Engineer: What surface of the target does the binder cover?

Analyst: A largely hydrophobic stretch of helix and the loops beside it, on a KH domain-containing protein from Strongyloidea annotated as the ATP-dependent RNA helicase PRP5/DDX46/KHDC4. The binder is a nanobody. All structures and outcomes here are computed, and none has been checked by experiment.

Engineer: The target sequence is: MTSQEEEWQYFEEELDINDFPQQVRYRVCSRESLGHISEFADVGISVKGSHYPPGKEPKDGERKLYLLLEARHERNLKCAKEEIVRIMKDAFRQLTAQMQRGGPSGRYKVF

The starting nanobody is: QVQLQESGGGLVQAGGSLRLSCAASGNTFGLLIMGWYRQAPGKEREFVAAIFRELLINYADSVKGRFTISRDNAKNTVYLQMNSLKPEDTAVYYCASLDTGYWGQGTQVTVSS

Co-folded model of the target and the binder:
């Protein structure tokens, strides 16, 4: 009985986003996207941690970049996650379209 | 650093199928944006498909519904399944790591009418 009342009041979930491409991270973490997700899914959403490139580890007491989702119901978290994925897919389409313009000679990034 | 090697190209009749493979060597394959591009003679290289993990996928409009990109992280390999091939698909197909800018040597696909 008591545990049901407590569960109905607060749910949270952390979504790791550190390793997604930069354009995807920037799009999801934009003020516009965060506000939209919050209103669409009725969740609290916050950007936590800091971005660390591959091979770098967080300093003591710090974490890699993630989103904190908070809600009154678990279905709100599910709705938010689905909307986040949709935003990521759209950003990815834009990213890959921009990279389409390699010329015949091609250019390589130095690793 | 990443080294990429394509295979699976060849001559195929229109309407047929081919599966291209791209073996990657080097470091963190699972974190790479992997893609396929193609270049026909006298034309600019064009985007075909890209994949990040198994969640984010994009295709060029000209290949949607006919081509499928996938990856096998255990084998450090990305695939391009090409179905319902058309003469317009004739090109050298290149595997690429989009975030690092490394490209493979290319594999020839020729579709006869």
């Amino acid at each position: 009985m008591t545990s049901q009342e407590e569960e109905w009041q607060y749910f949270e979930e952390e979504l790791d986003i550190n390793d997604f491409p930069q354009q995807v991270r920037y799009r999801v973490c934009s003020r516009e996207s965060l506000g939209h997700i919050s209103e669409f899914a009725d969740v609290g959403i916050s950007v936590k941690g800091s971005h660390y490139p591959p091979g770098k580890e967080p300093k003591d007491g710090e974490r890699k970049l993630y989103l904190l989702l908070e809600a009154r119901h678990e279905r709100n978290l599910k709705c938010a996650k689905e909307e986040i994925v949709r935003i990521m897919k759209d950003a990815f389409r834009q990213l890959t379209a921009q990279m389409q313009r390699g010329g015949p000679s091609g250019r390589y990034k130095v690793f | 650093q990443v080294q990429l090697q394509e295979s699976g190209g060849g001559l195929v009749q229109a309407g047929g199928s081919l599966r291209l493979s791209c073996a990657a060597s080097g470091n963190t394959f699972g974190l790479l944006i992997m893609g396929w591009y193609r270049q026909a003679p006298g034309k600019e290289r064009e985007f075909v498909a890209a994949i990040f993990r198994e969640l984010l996928i994009n295709y060029a409009d000209s290949v949607k519904g006919r081509f499928t990109i996938s990856r096998d992280n255990a084998k450090n390999t990305v695939y391009l399944q090409m179905n319902s091939l058309k003469p317009e698909d004739t090109a050298v197909y290149y595997c690429a790591s989009l975030d690092t800018g490394y490209w493979g040597q290319g594999t020839q696909v020729t579709v006869s009418s």

Numbering runs sequentially along each chain, with no antibody scheme. How do the two meet?

Analyst: The nanobody's Ile33, Phe52 and Leu56 gather around the target's Phe20, Pro21 and Phe92, while its Phe47, Asn58 and Leu98 meet the target's Thr96. This design is the first incumbent, meaning the best so far, on which each mutant is built and against which it is judged.

Engineer: Take tryptophan in place of Leu55 and phenylalanine in place of Asn58, both in CDR2. What happens?

Analyst: Leu55 rests on the target's Phe20, and Asn58 lies against its Phe92 and Arg93 and hydrogen-bonds to its Thr96. The pair is predicted to destabilize the complex severely, leaving no reliable binding geometry. Phenylalanine cannot keep that hydrogen bond and either ring might crowd the interface, but their effects can't be separated.

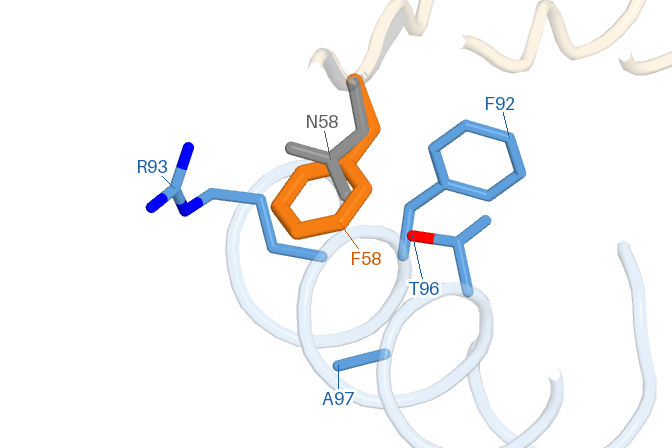
Phenylalanine in place of Asn58, laid onto the earlier pose near target Phe92, Arg93, Thr96 and Ala97, with the old side chain gray, the new one orange and target residues blue. Here and below, any dashes link polar atoms that lie close in one sampled model; the text follows the consensus of the predictions, so the two can differ.

Engineer: What about proline in place of Leu56?

Analyst: Leu56 nestles among the target's Phe20, Val24, Met88, Lys89 and Phe92. Computed binding goes down. Proline holds no lasting contact, and the nanobody shifts, bringing its Phe29 onto the target's Pro54 and Gly55. Proline probably lacks leucine's reach into this hydrophobic patch, and it also constrains the backbone.

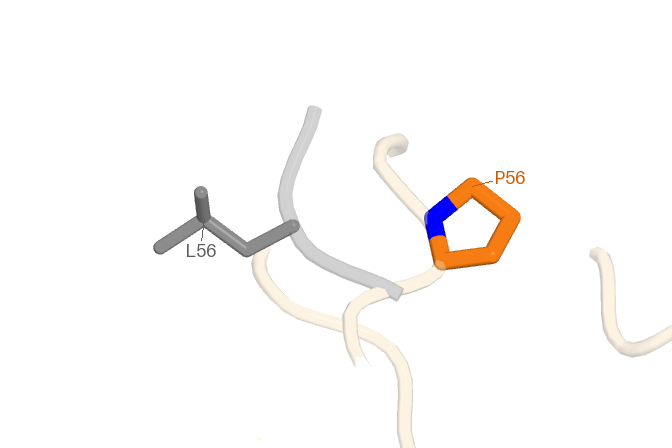
Proline in place of Leu56, with the old binder laid onto the new pose and no target residue near enough to draw.

Engineer: And serine in place of Glu54, with glutamate in place of Leu55?

Analyst: Glu54 has no persistent partner, while Leu55 covers the target's Phe20. The calculation disfavors this mutant. Ser54 also stays free, Glu55 only grazes Phe20, and the binder's Leu56 loses the target's Lys89. A carboxylate is likely a poor cover for an aromatic ring.

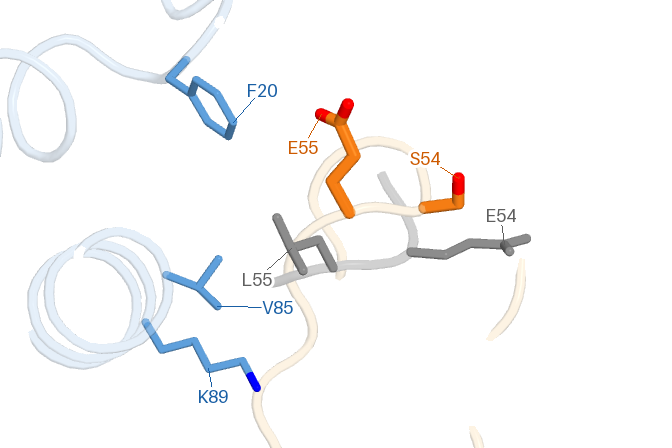
Glutamate in place of Leu55 and serine in place of Glu54, with target Phe20, Val85 and Lys89.

Engineer: Suppose glutamate in place of Leu55 comes with aspartate in place of Glu54.

Analyst: Again the starting point is a leucine on the target's Phe20 and an unengaged glutamate. Predicted affinity falls. The nanobody adopts a different pose, where Asp54 forms a salt bridge with the target's Lys89 and Glu55 has no stable contact. The ion pair apparently doesn't repay the lost packing.

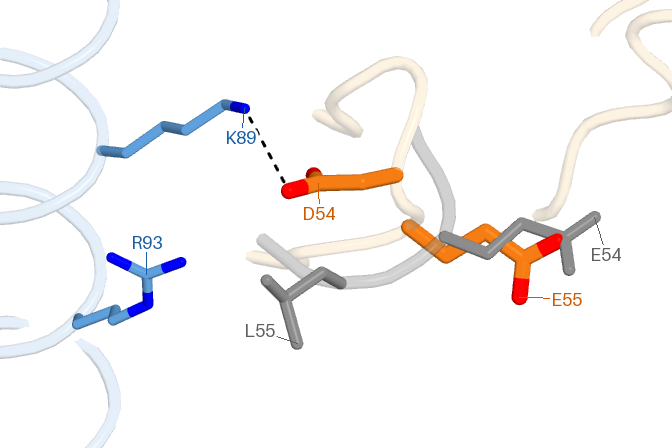
Glutamate in place of Leu55 and aspartate in place of Glu54, with the old binder laid onto the new pose near target Lys89 and Arg93.

Engineer: How about serine in place of Asn27 and phenylalanine in place of Ile57?

Analyst: Asn27, in CDR1, has no regular contact, and Ile57 just brushes the target's Phe92. Computed binding is essentially unchanged, so the incumbent stays. The pose shifts, but Ser27 remains unengaged and Phe57 is as marginal as isoleucine. Neither side chain seems placed to contribute much.

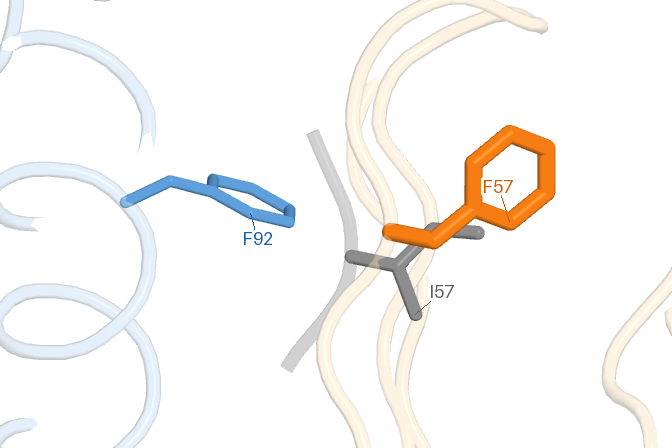
Phenylalanine in place of Ile57, with target Phe92.

Engineer: What of methionine in place of Phe52, plus serine in place of Asp99?

Analyst: Phe52 sits against the target's Phe20, Pro21 and Phe92, and Asp99, in CDR3, skims the target's Met99. This is expected to reduce affinity. Met52 keeps the same partners in a shifted pose, and Ser99 lightly touches the target's Val110 and Phe111. A flexible chain may fit among those rings less snugly than phenylalanine, though the serine could share the blame.

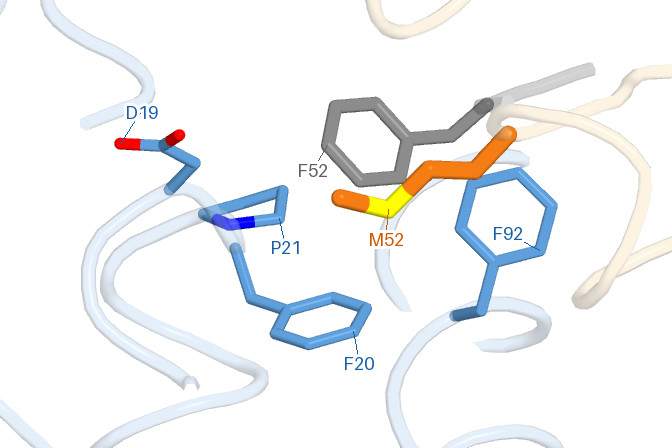
Methionine in place of Phe52, with target Asp19, Phe20, Pro21 and Phe92.

Engineer: Tyrosine in place of Arg53?

Analyst: Arg53 forms a salt bridge with the target's Asp19. The substitution is predicted to destabilize the complex. Tyrosine finds no steady partner, the pose moves, and the binder's Leu31 also leaves Asp19. The cost might come from the lost charge pair or from accommodating a bulky ring.

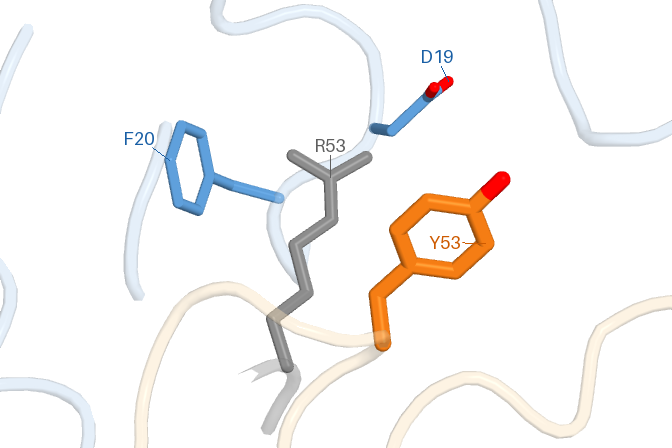
Tyrosine in place of Arg53, with target Asp19 and Phe20.

Engineer: Then consider methionine in place of Arg53, with glycine in place of Leu98.

Analyst: Arg53 pairs with the target's Asp19, and Leu98 leans on its Thr96 and Met99. Computed binding drops sharply, and no dependable pose emerges. Two separate contacts are removed at once. Glycine plausibly leaves a gap against the helix and loosens CDR3, but its share is unknown.

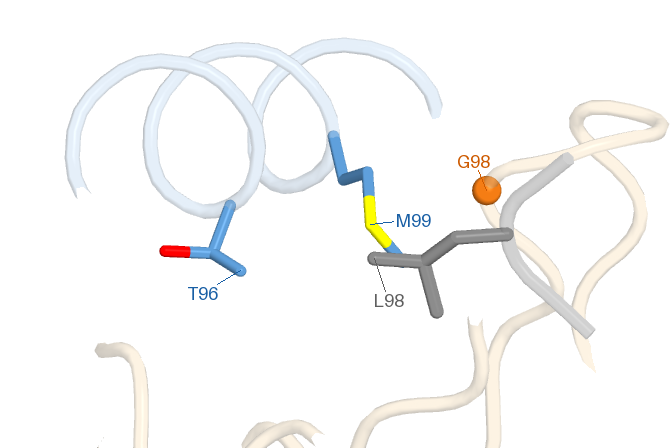
Glycine in place of Leu98, with target Thr96 and Met99.

Engineer: What does phenylalanine in place of Leu32 do?

Analyst: Leu32, in CDR1, makes no sustained contact. Predicted affinity rises, and this mutant becomes the incumbent. Phe32 reaches the target's Pro54, although the binder's Leu56 slips off the target's Met88 and Lys89. Aromatic rings pack well against proline, which may explain the gain.

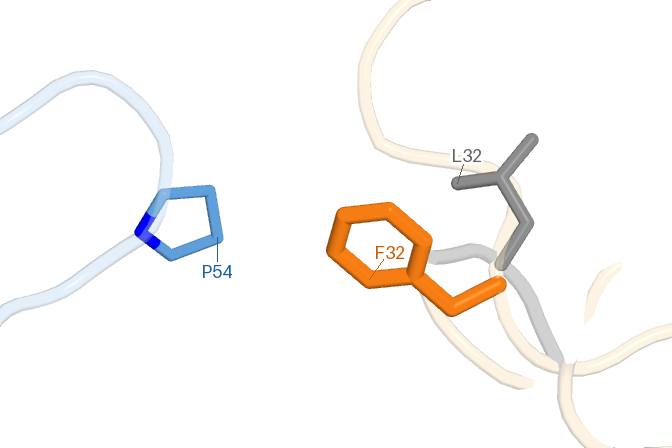
Phenylalanine in place of Leu32, with target Pro54.

Engineer: On that background, what about glycine in place of Leu55 and asparagine in place of Leu98?

Analyst: Leu55 touches the target's Phe20, and Leu98 its Thr96 and Met99. The calculation strongly disfavors the pair and yields no trustworthy arrangement of the complex. Stripping one leucine and making the other polar probably sacrifices too much hydrophobic contact.

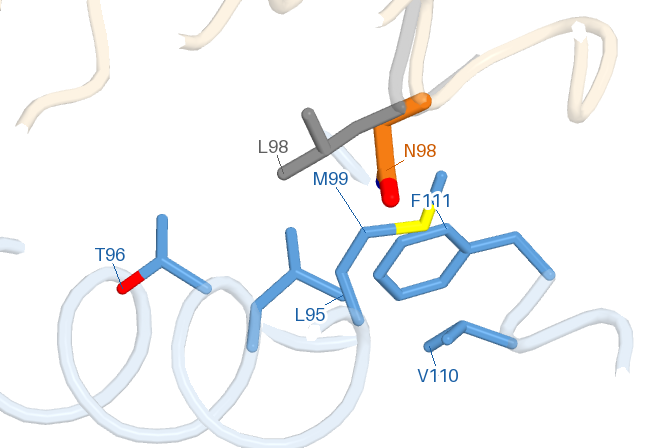
Asparagine in place of Leu98, laid onto the earlier pose near target Leu95, Thr96, Met99, Val110 and Phe111.

Engineer: And serine in place of Gly30?

Analyst: Gly30 has no consistent contact with the target. Computed binding goes down. Serine has none either, so the contacts don't explain it. Glycine may allow a backbone shape that CDR1 needs.

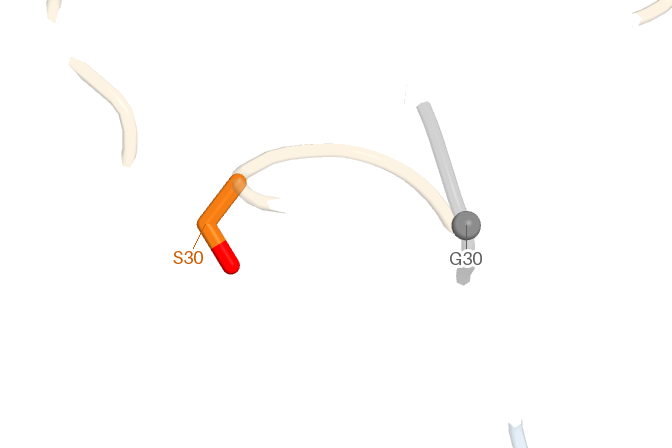
Serine in place of Gly30, with the old binder laid onto the new pose and no target residue within drawing range.

Engineer: How does lysine in place of Ile51 fare alongside glycine in place of Arg53?

Analyst: Ile51 grazes the target's Phe92, while Arg53 both rests on its Asp19 and forms the salt bridge. The pair is predicted to stabilize the complex, and both join Phe32 in the incumbent. Lys51 is still peripheral and Gly53 has no partner, but the binder's Leu56 picks up the target's Val24, Met88 and Lys89. Glycine may let CDR2 settle more closely, though the lysine could contribute. The salt bridge is evidently dispensable here, so its loss may not be all that hurt the tyrosine mutant.

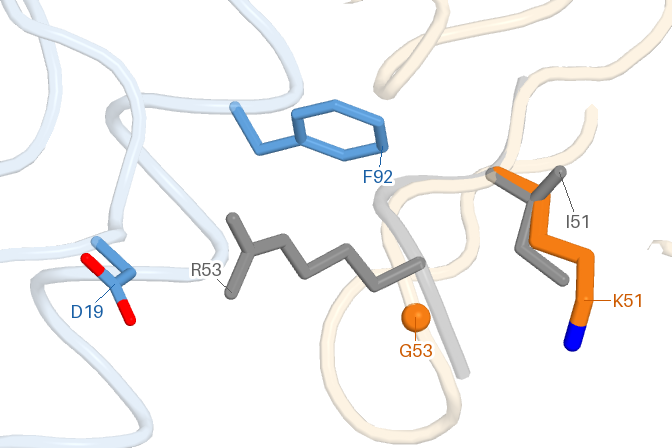
Glycine in place of Arg53 and lysine in place of Ile51, with target Asp19 and Phe92.

Engineer: What about tyrosine in place of Leu56 and glutamine in place of Asn58?

Analyst: Leu56 fills the patch formed by the target's Phe20, Val24, Met88, Lys89 and Phe92, and Asn58 meets its Phe92, Arg93 and Thr96. Predicted affinity falls steeply. In a shifted pose, Tyr56 retains only Lys89 and Gln58 only Phe92, without the hydrogen bond to Thr96. Both may be too long for closely fitted sites.

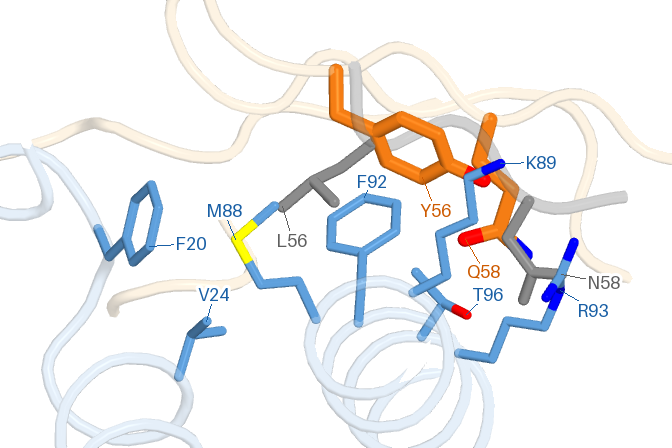
Tyrosine in place of Leu56 and glutamine in place of Asn58, with target Phe20, Val24, Met88, Lys89, Phe92, Arg93 and Thr96.

Engineer: Valine in place of Ile57, together with threonine in place of Asp99?

Analyst: Ile57 brushes the target's Phe92, and Asp99 now has no steady contact. The mutant is expected to reduce affinity. The new side chains engage no more than the old, while the binder's Phe29 and Phe32 lose the target's Pro54 and its Leu56 loses Val24. The effect looks indirect, perhaps through loop positioning.

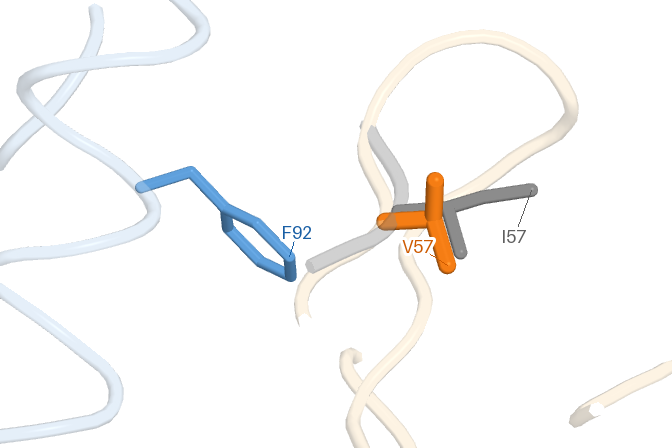
Valine in place of Ile57, with target Phe92.

Engineer: Consider phenylalanine in place of Leu55, with asparagine in place of Asp99.

Analyst: In the incumbent, Leu55 contacts the target's Phe20 and Val85, and Asp99 is unengaged. Computed binding goes up, and both substitutions are carried forward. Phe55 keeps those partners and adds the target's Met88 and Lys89, while Asn99 has no stable contact. The pose shifts, with the binder's Leu31 taking over the target's Pro54 from Phe29 and Phe32. Broader hydrophobic coverage by the ring is the likely benefit, though it isn't isolated.

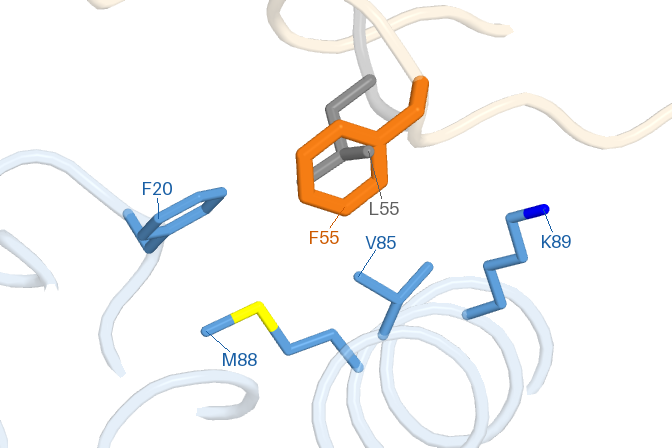
Phenylalanine in place of Leu55, with target Phe20, Val85, Met88 and Lys89.

Engineer: What about serine in place of Glu54 and threonine in place of Ser97?

Analyst: Glu54 has no lasting partner, and Ser97 skims the target's Pro104. The calculation favors this mutant, making it the incumbent. Those positions gain no contacts themselves. However, the binder's Ile33 reaches the target's Leu95, and in the framework Glu44 forms a salt bridge with the target's Arg101 while Arg45 makes a backbone hydrogen bond with its Gly102. Threonine may subtly brace the base of CDR3. Ser54's presence here also points to Glu55 as the liability when those two were paired.

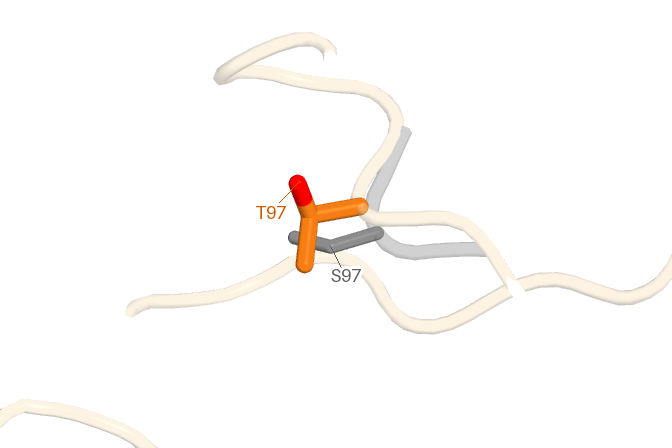
Threonine in place of Ser97, with no target residue close enough to show.

Engineer: And glutamate in place of Phe55, with serine in place of Thr97?

Analyst: Phe55 spans the target's Phe20, Val85, Met88 and Lys89, and Thr97 lightly touches its Pro104. This is predicted to destabilize the complex greatly. Glu55 only grazes Val85 and Lys89, Ser97 loses touch, and the binder's Leu31, Ile33 and Tyr37 each shed a contact. As with the earlier glutamates at 55, charge seems ill suited to this patch, though reverting position 97 may add to the loss.

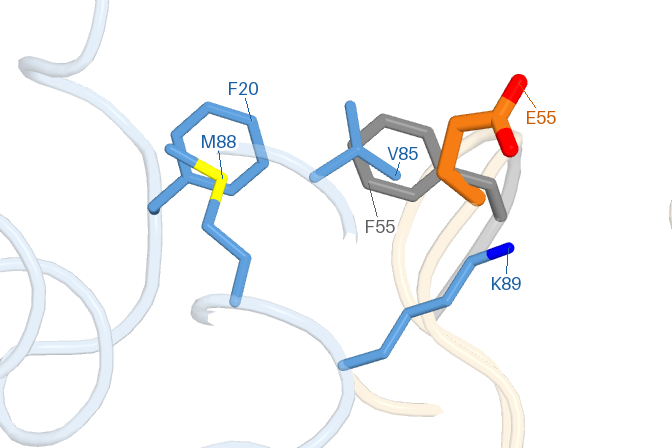
Glutamate in place of Phe55, with target Phe20, Val85, Met88 and Lys89.

Engineer: Tyrosine in place of Thr97?

Analyst: Threonine there has just its faint contact with the target's Pro104. Predicted affinity falls. Tyrosine engages Pro104 no better, and the binder's Glu44 and Arg45 lose their links to the target's Arg101 and Gly102. The large ring may disturb how that target loop lies against the framework.

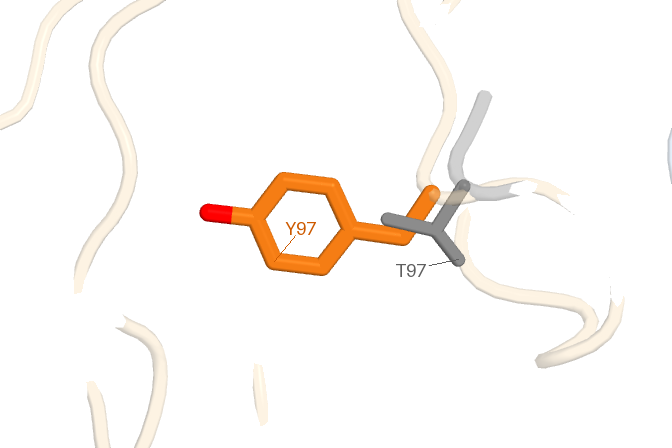
Tyrosine in place of Thr97, with no target residue near enough to appear.

Engineer: Which design comes out best overall?

Analyst: The one carrying Phe32, Lys51, Gly53, Ser54, Phe55, Thr97 and Asn99. Its predicted binding is far better than the starting design's, and its interface is modelled with confidence.

Its sequence is: QVQLQESGGGLVQAGGSLRLSCAASGNTFGLFIMGWYRQAPGKEREFVAAKFGSFLINYADSVKGRFTISRDNAKNTVYLQMNSLKPEDTAVYYCATLNTGYWGQGTQVTVSS

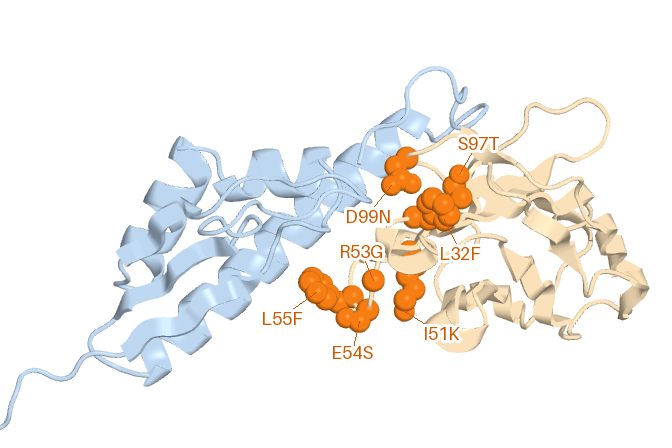
The whole final complex, with the target pale blue, the binder pale orange and side chains that differ from the start as orange spheres.

Engineer: So what does this target want from a binder?

Analyst: The predictions favor a hydrophobic CDR2 face, with phenylalanine at 52 and 55 and leucine at 56, covering the target's Phe20, Pro21, Val24, Val85, Met88, Lys89 and Phe92. Beside it, they favor the short, polar Asn58 bonding to the target's Thr96, and Leu98 against its Met99.

Around that core, the binder's Leu31 and Phe32 meet the target's Phe111, and Asn99 makes a backbone hydrogen bond with its Val110. Framework residues Tyr37, Glu44, Arg45, Phe47 and Trp103 hold the target's stretch from Met99 to Pro104. Small residues are favored at supporting positions: glycine at 30 and 53, and threonine at 97.

The calculations argue against glutamate or glycine at 55, proline or tyrosine at 56, longer side chains at 58, giving up leucine at 98, and tyrosine at 53 or 97, although several of these appear only in pairs. On this surface, they favor close hydrophobic packing over salt bridges from CDR2.